Substitutions in a nanobody modelled against a peptidase S24/S26 domain protein

The starting design is a nanobody that lies across the strands and adjoining loops of its target, a peptidase S24/S26A/S26B/S26C domain-containing protein from Pseudomonadota. All structures and effects on binding are computed, not measured.

Target sequence: MTEGCAANEPYALRVMGDSMEPEFPDGIVIIVEPGGVLQSGSYVVAMHEGQHIFRQLVIEEGERWLLCPLKEGYPTLEISGSSAIKGVVVQKAGRRRADRKHYY

Starting nanobody: EVQLVESGGGLVKPGGSLRLSCAASGFTLSTFFMFWFRQAPGKEREFVSAIFTDGDTRYADSVKGRFTISRDNAKNSLYLQMNSLRAEDTAVYYCVTTEEVKYYYYNYWGQGTLVTVSS

A model of the two together, with the target as the first chain:
């Protein structure tokens, strides 16, 4: 197994579900950078309860790190810090031109 | 051992076509997420196209309608048909796959194949 090959390189995932609508509709492609810069407001892939989830990171006063959905009806989750974050979303790409956007 | 080997790059005039191939070994291509990325000189790597395990496809806006991603499970190969090529398509093209391992994603990248579009 070639473990070190491109371990920090960007990759693409397909969004499953509607928790990040309207900004990230079900089925849109997101481009994830494992070493991307984290800041409050970043869209992130994180590990929660043994599963990867896609949320917006919110960092509140007192170093409270929250994983927030964009759609109502999903819980906001508190995490212990950056170690739960597996990568930052830097692009999205969908079936339509209007779905293309870069995030920093 | 996972290996991805791209071929089919070359010099082509604007408006021309090329077909890129990516031969996969060490895994069954149809069970992994497969992508094409490209990197133009002095620029960051850029997503081009993806094909998912259920056959669904996605394209960057800049290539939609001109490029077609496909796979051949019998040959364990991924393809990118590039039509109506433009100077801005000049880049090294990479075949990429992603494997999820318990706590992180591994991506495997080929060595790349150069496409030059010039008048």

Numbering is sequential along each chain. The nanobody's Phe35, Phe37 and Phe47 cover a largely nonpolar target patch around Ala12, Val29 and Ile31. Its CDR2 loop faces target Arg14 and Arg95, while CDR3 reaches from target Glu9 and Tyr11 to Met47 and His52. Each mutant is compared with its parent, the best design up to that point.

The first mutant has tyrosine in place of Arg58 in CDR2 and tryptophan in place of Tyr105 in CDR3, and predicted binding is reduced. In the parent, Arg58 hydrogen-bonds to the backbone of target Gly27, and Tyr105 rests against target Tyr11, Leu13 and His52. The mutant cannot be placed reliably, and either substitution could be responsible.

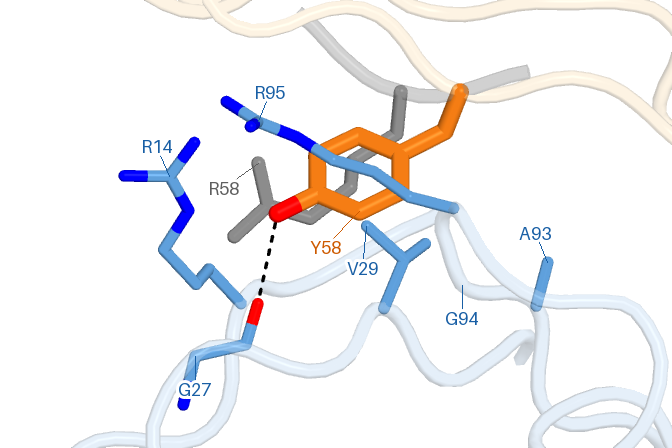
Tyrosine (orange) in place of Arg58 (gray), with target residues including Gly27, Val29 and Arg95 (blue). The close-ups each come from a single predicted structure, whose polar contacts are dashed; the description keeps to bonds found in a majority of the models.

Isoleucine in place of Tyr59, together with tryptophan in place of Tyr105, lowers predicted affinity. Tyr59 in CDR2 only grazes target Ala93 and Gly94, and the new contacts are uncertain. The tryptophan common to both mutants may be too bulky, but it is never tested alone.

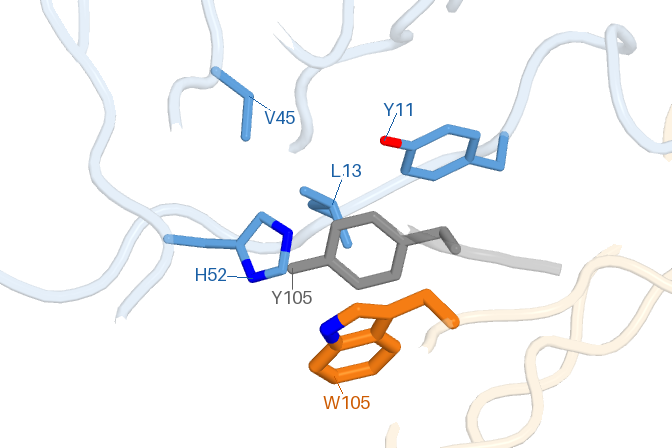
Tryptophan in place of Tyr105, overlaid on the parent's pose near target Tyr11, Leu13 and His52.

Glutamate in place of Arg58 is expected to hurt binding. An acid might seem suited to nearby target Arg95, yet no dependable pose results. The arginine's contact with target Val29 and its bond to the Gly27 backbone probably outweigh the charge repulsion.

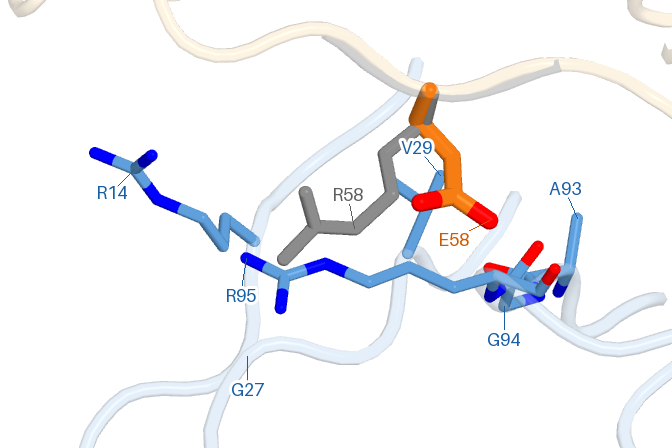
Glutamate in place of Arg58, overlaid on the parent's pose near target Gly27, Val29 and Arg95.

With histidine in place of Glu100 in CDR3, the mutant underperforms in silico. The glutamate lies against target His52 and hydrogen-bonds to it. A carboxylate may be the better partner for that ring, although the mutant's placement is too uncertain to tell.

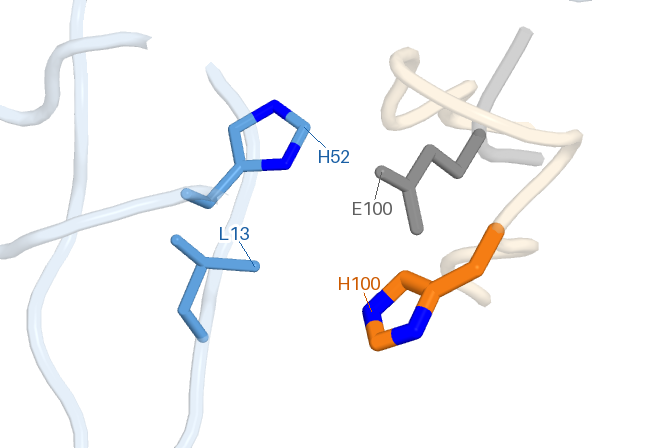
Histidine in place of Glu100, with target Leu13 and His52.

Combining glutamine in place of Phe52 with glutamate in place of Arg58 reduces predicted binding. This removes a CDR2 ring that lies on target Arg14 and Val29, along with the arginine that bonds to target Gly27. The pose is unresolved, and since the glutamate is unfavorable alone, the glutamine's share is unknown.

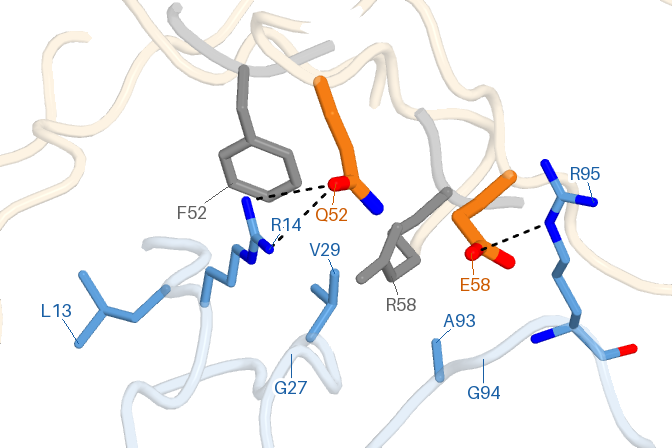
Glutamine in place of Phe52 and glutamate in place of Arg58, with target Arg14, Gly27 and Val29.

Alanine in place of Asn107 in CDR3 improves predicted binding. It gives up hydrogen bonds to the backbone of target Glu9 and Pro10 but still touches Glu9 and Tyr11. New hydrogen bonds link nanobody Trp109 to the target's Pro10 backbone, and the backbones of nanobody Arg45 and Tyr103 to target Gln91 and His52, respectively. The smaller side chain may let the surfaces settle together. This mutant becomes the parent.

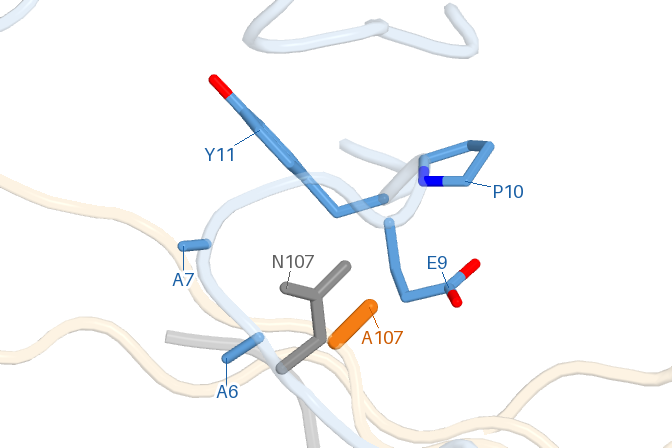
Alanine in place of Asn107, with target Glu9, Pro10 and Tyr11.

With arginine in place of Thr98 and glutamate in place of Ala107, predicted affinity is much lower. Both parental CDR3 residues touch target Tyr11, and Thr98 bonds to the target's Ala12 backbone. No reliable pose emerges, but the long side chains may crowd this strand, and the glutamate could repel target Glu9.

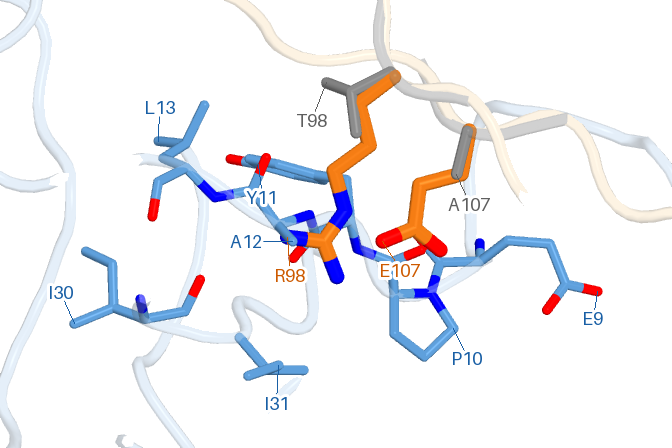
Arginine in place of Thr98 and glutamate in place of Ala107, overlaid on the parent's pose near target Glu9, Tyr11 and Ala12.

Tyrosine in place of Arg58, now on its own, underperforms in silico. In this parent the arginine bonds to the backbones of target Gly27 and Gly94, despite the target's nearby Arg14 and Arg96. The mutant's geometry is uncertain, but a rigid phenol is unlikely to reproduce both bonds.

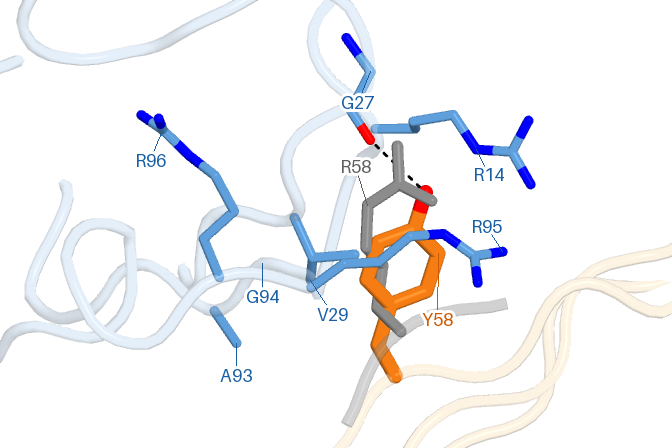
Tyrosine in place of Arg58, with target Arg14, Gly27, Gly94 and Arg96.

Aspartate in place of Phe33 in CDR1 greatly improves predicted binding. The phenylalanine makes no lasting target contact and the aspartate only brushes target Arg14, so direct contacts explain little. A negative charge may suit this basic neighborhood. Elsewhere, nanobody Phe35, Phe47 and Arg58 gain contacts with target Val29, Gly94 and Arg96, respectively. Asp33 is carried forward with Ala107.

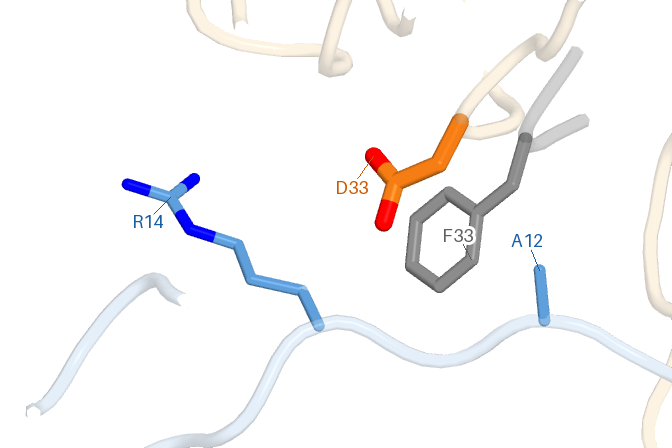
Aspartate in place of Phe33, with target Ala12 and Arg14.

A CDR3 mutant with proline in place of Tyr103 and histidine in place of Tyr106 outperforms its parent in silico. Proline keeps the contact with target Met47 and the backbone bond to target His52, and also reaches target Lys86. The neighboring nanobody Lys102 now meets Met47 and bonds to the target's Gly50 backbone. Histidine loses the tyrosine's contacts with target Ala6 and Ala7. Proline may stiffen the loop usefully, but the two effects are not separated. Both substitutions are kept.

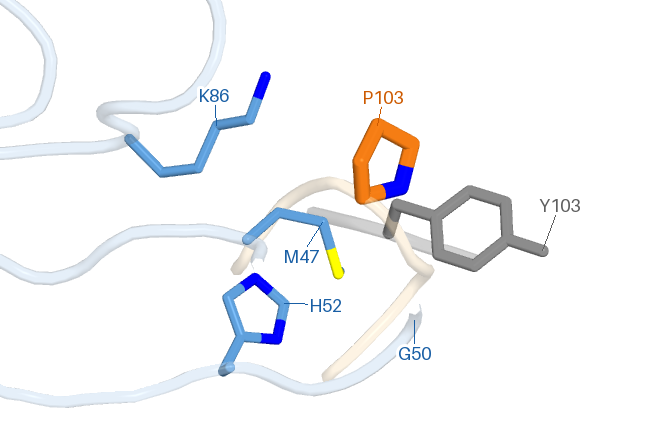
Proline in place of Tyr103, with target Met47, Gly50, His52 and Lys86.

Glutamate in place of Phe52, paired with leucine in place of Tyr105, sharply reduces predicted binding. Two rings disappear, one from target Arg14 and Val29, the other from target Tyr11, Leu13, Val45 and His52. Lost aromatic packing is a plausible cause, though there is no trustworthy pose to confirm it.

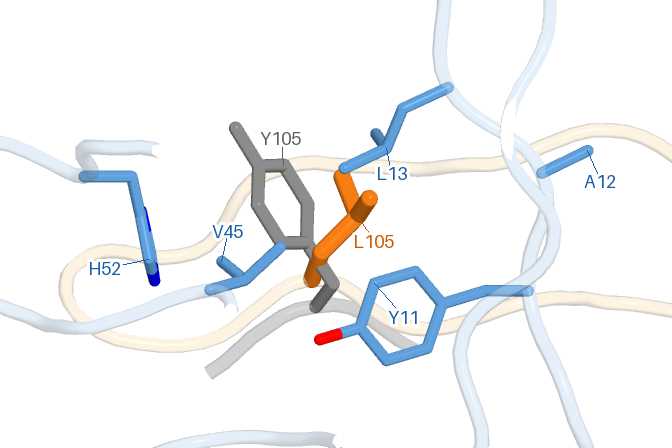
Leucine in place of Tyr105, overlaid on the parent's pose near target Tyr11, Leu13, Val45 and His52.

Serine in place of Pro103 and methionine in place of Ala107 together give much lower predicted affinity. Serine retains the backbone bond to target His52 but loses target Met47 and Lys86. Methionine, like alanine, touches target Tyr11, so its bulk brings no new partner. Both lost packing and crowding may contribute.

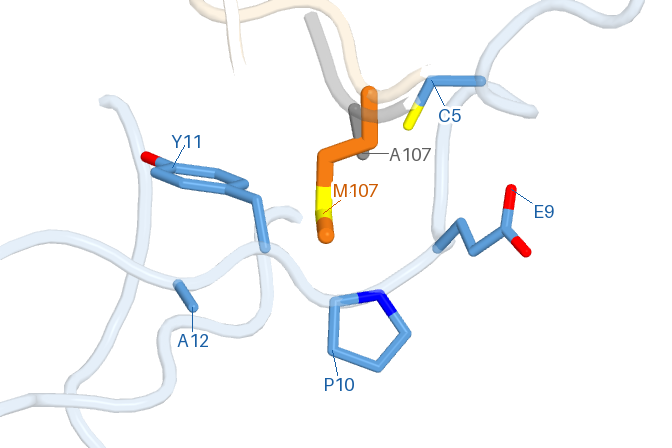
Methionine in place of Ala107, with target Glu9, Pro10 and Tyr11.

Leucine in place of Phe35 in CDR1 is expected to hurt binding. It still meets target Ala12 but no longer Val29, and nanobody Tyr105 loses touch with target Val45. The longer, flat ring appears to span this nonpolar patch better.

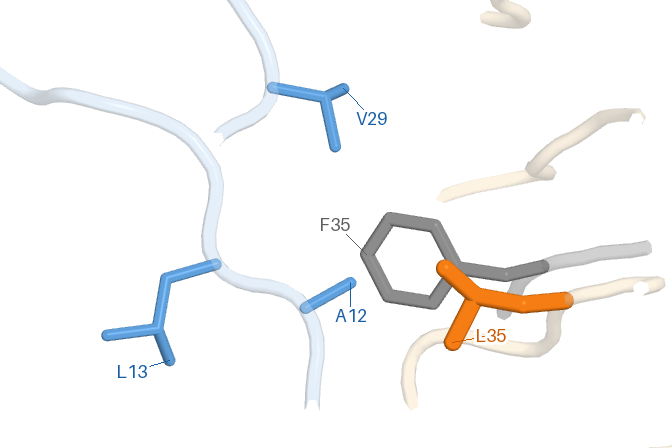
Leucine in place of Phe35, with target Ala12, Leu13 and Val29.

Histidine in place of Glu100, made in the current parent, lowers predicted affinity. The hydrogen bond and packing with target His52 both survive, so the local contacts do not account for the result. Nanobody Pro103 does lose target Met47, which may reflect a shift in the loop.

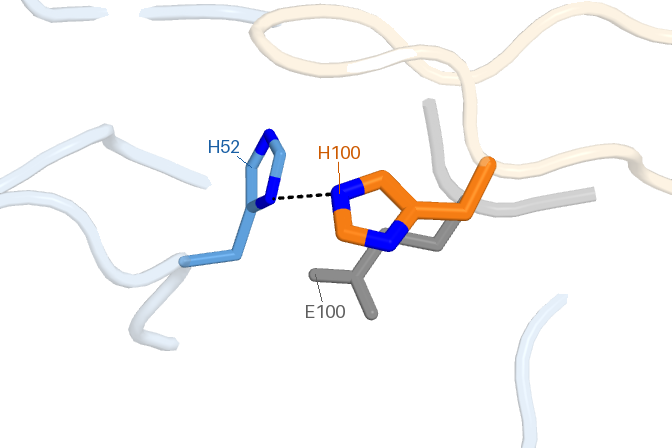
Histidine in place of Glu100, with target His52.

With glycine in place of Pro103, predicted binding is reduced. The backbone bond to target His52 remains, but contacts with target Met47 and Lys86 vanish, and nanobody Lys102 lets go of target Met47 and Gly50. This suggests that proline both supplies a packing surface and positions its neighbor.

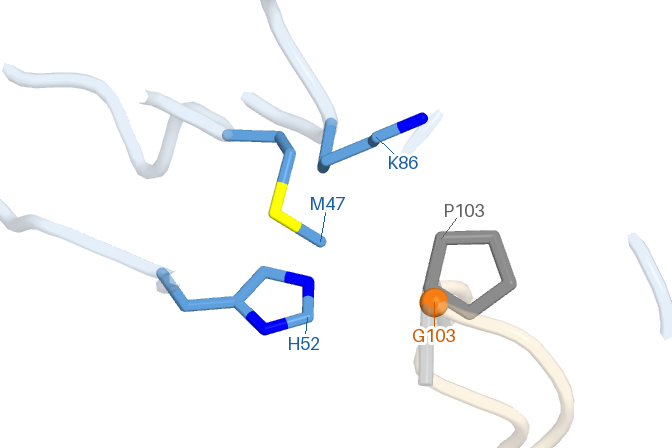
Glycine in place of Pro103, with target Met47, His52 and Lys86.

Threonine in place of Phe52 underperforms by a wide margin in silico. It touches target Arg14 but not Val29, and the salt bridge to Arg14 passes from nanobody Asp54 to Asp33. A small polar side chain seems unable to replace a ring that covers both target residues.

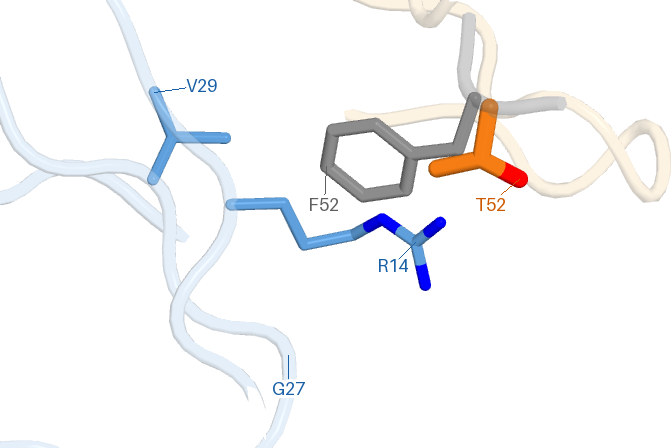
Threonine in place of Phe52, with target Arg14, Gly27 and Val29.

The best design overall carries Asp33, Pro103, His106 and Ala107. Its interface is modelled with confidence, and its predicted affinity is much higher than that of the starting design.

Final nanobody: EVQLVESGGGLVKPGGSLRLSCAASGFTLSTFDMFWFRQAPGKEREFVSAIFTDGDTRYADSVKGRFTISRDNAKNSLYLQMNSLRAEDTAVYYCVTTEEVKPYYHAYWGQGTLVTVSS

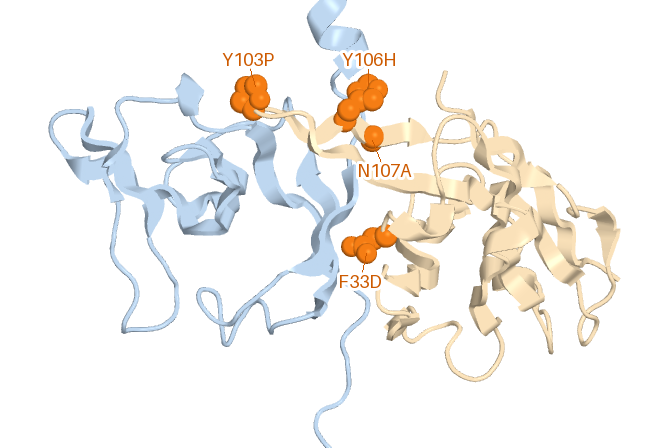
The final complex, with the target in pale blue, the nanobody in pale orange and the side chains that differ from the start as orange spheres.

The predictions favor a binder that lays aromatic rings on the target's strands: Phe35 over Ala12 and Val29, and especially Phe52 over Arg14 and Val29. The binder's Tyr105 appears to do similar work around target Tyr11 and Leu13, though it is only changed in double mutants. Framework Phe37, Phe47 and Trp109 add packing, and Arg45 pairs with target Glu9, but these are never varied.

Around that core, the preferred binder residues are aspartate at 33 near target Arg14, arginine at 58 to bond with the target backbone, and glutamate at 100 against target His52. In CDR3, the predictions also favor a rigid proline at 103, a small side chain at 107 and, less certainly, threonine at 98. They argue against shrinking the contacting rings, making position 103 flexible, or reversing the charge at 58 simply because target arginines are close. Long side chains at 98 and 107 are probably also best avoided.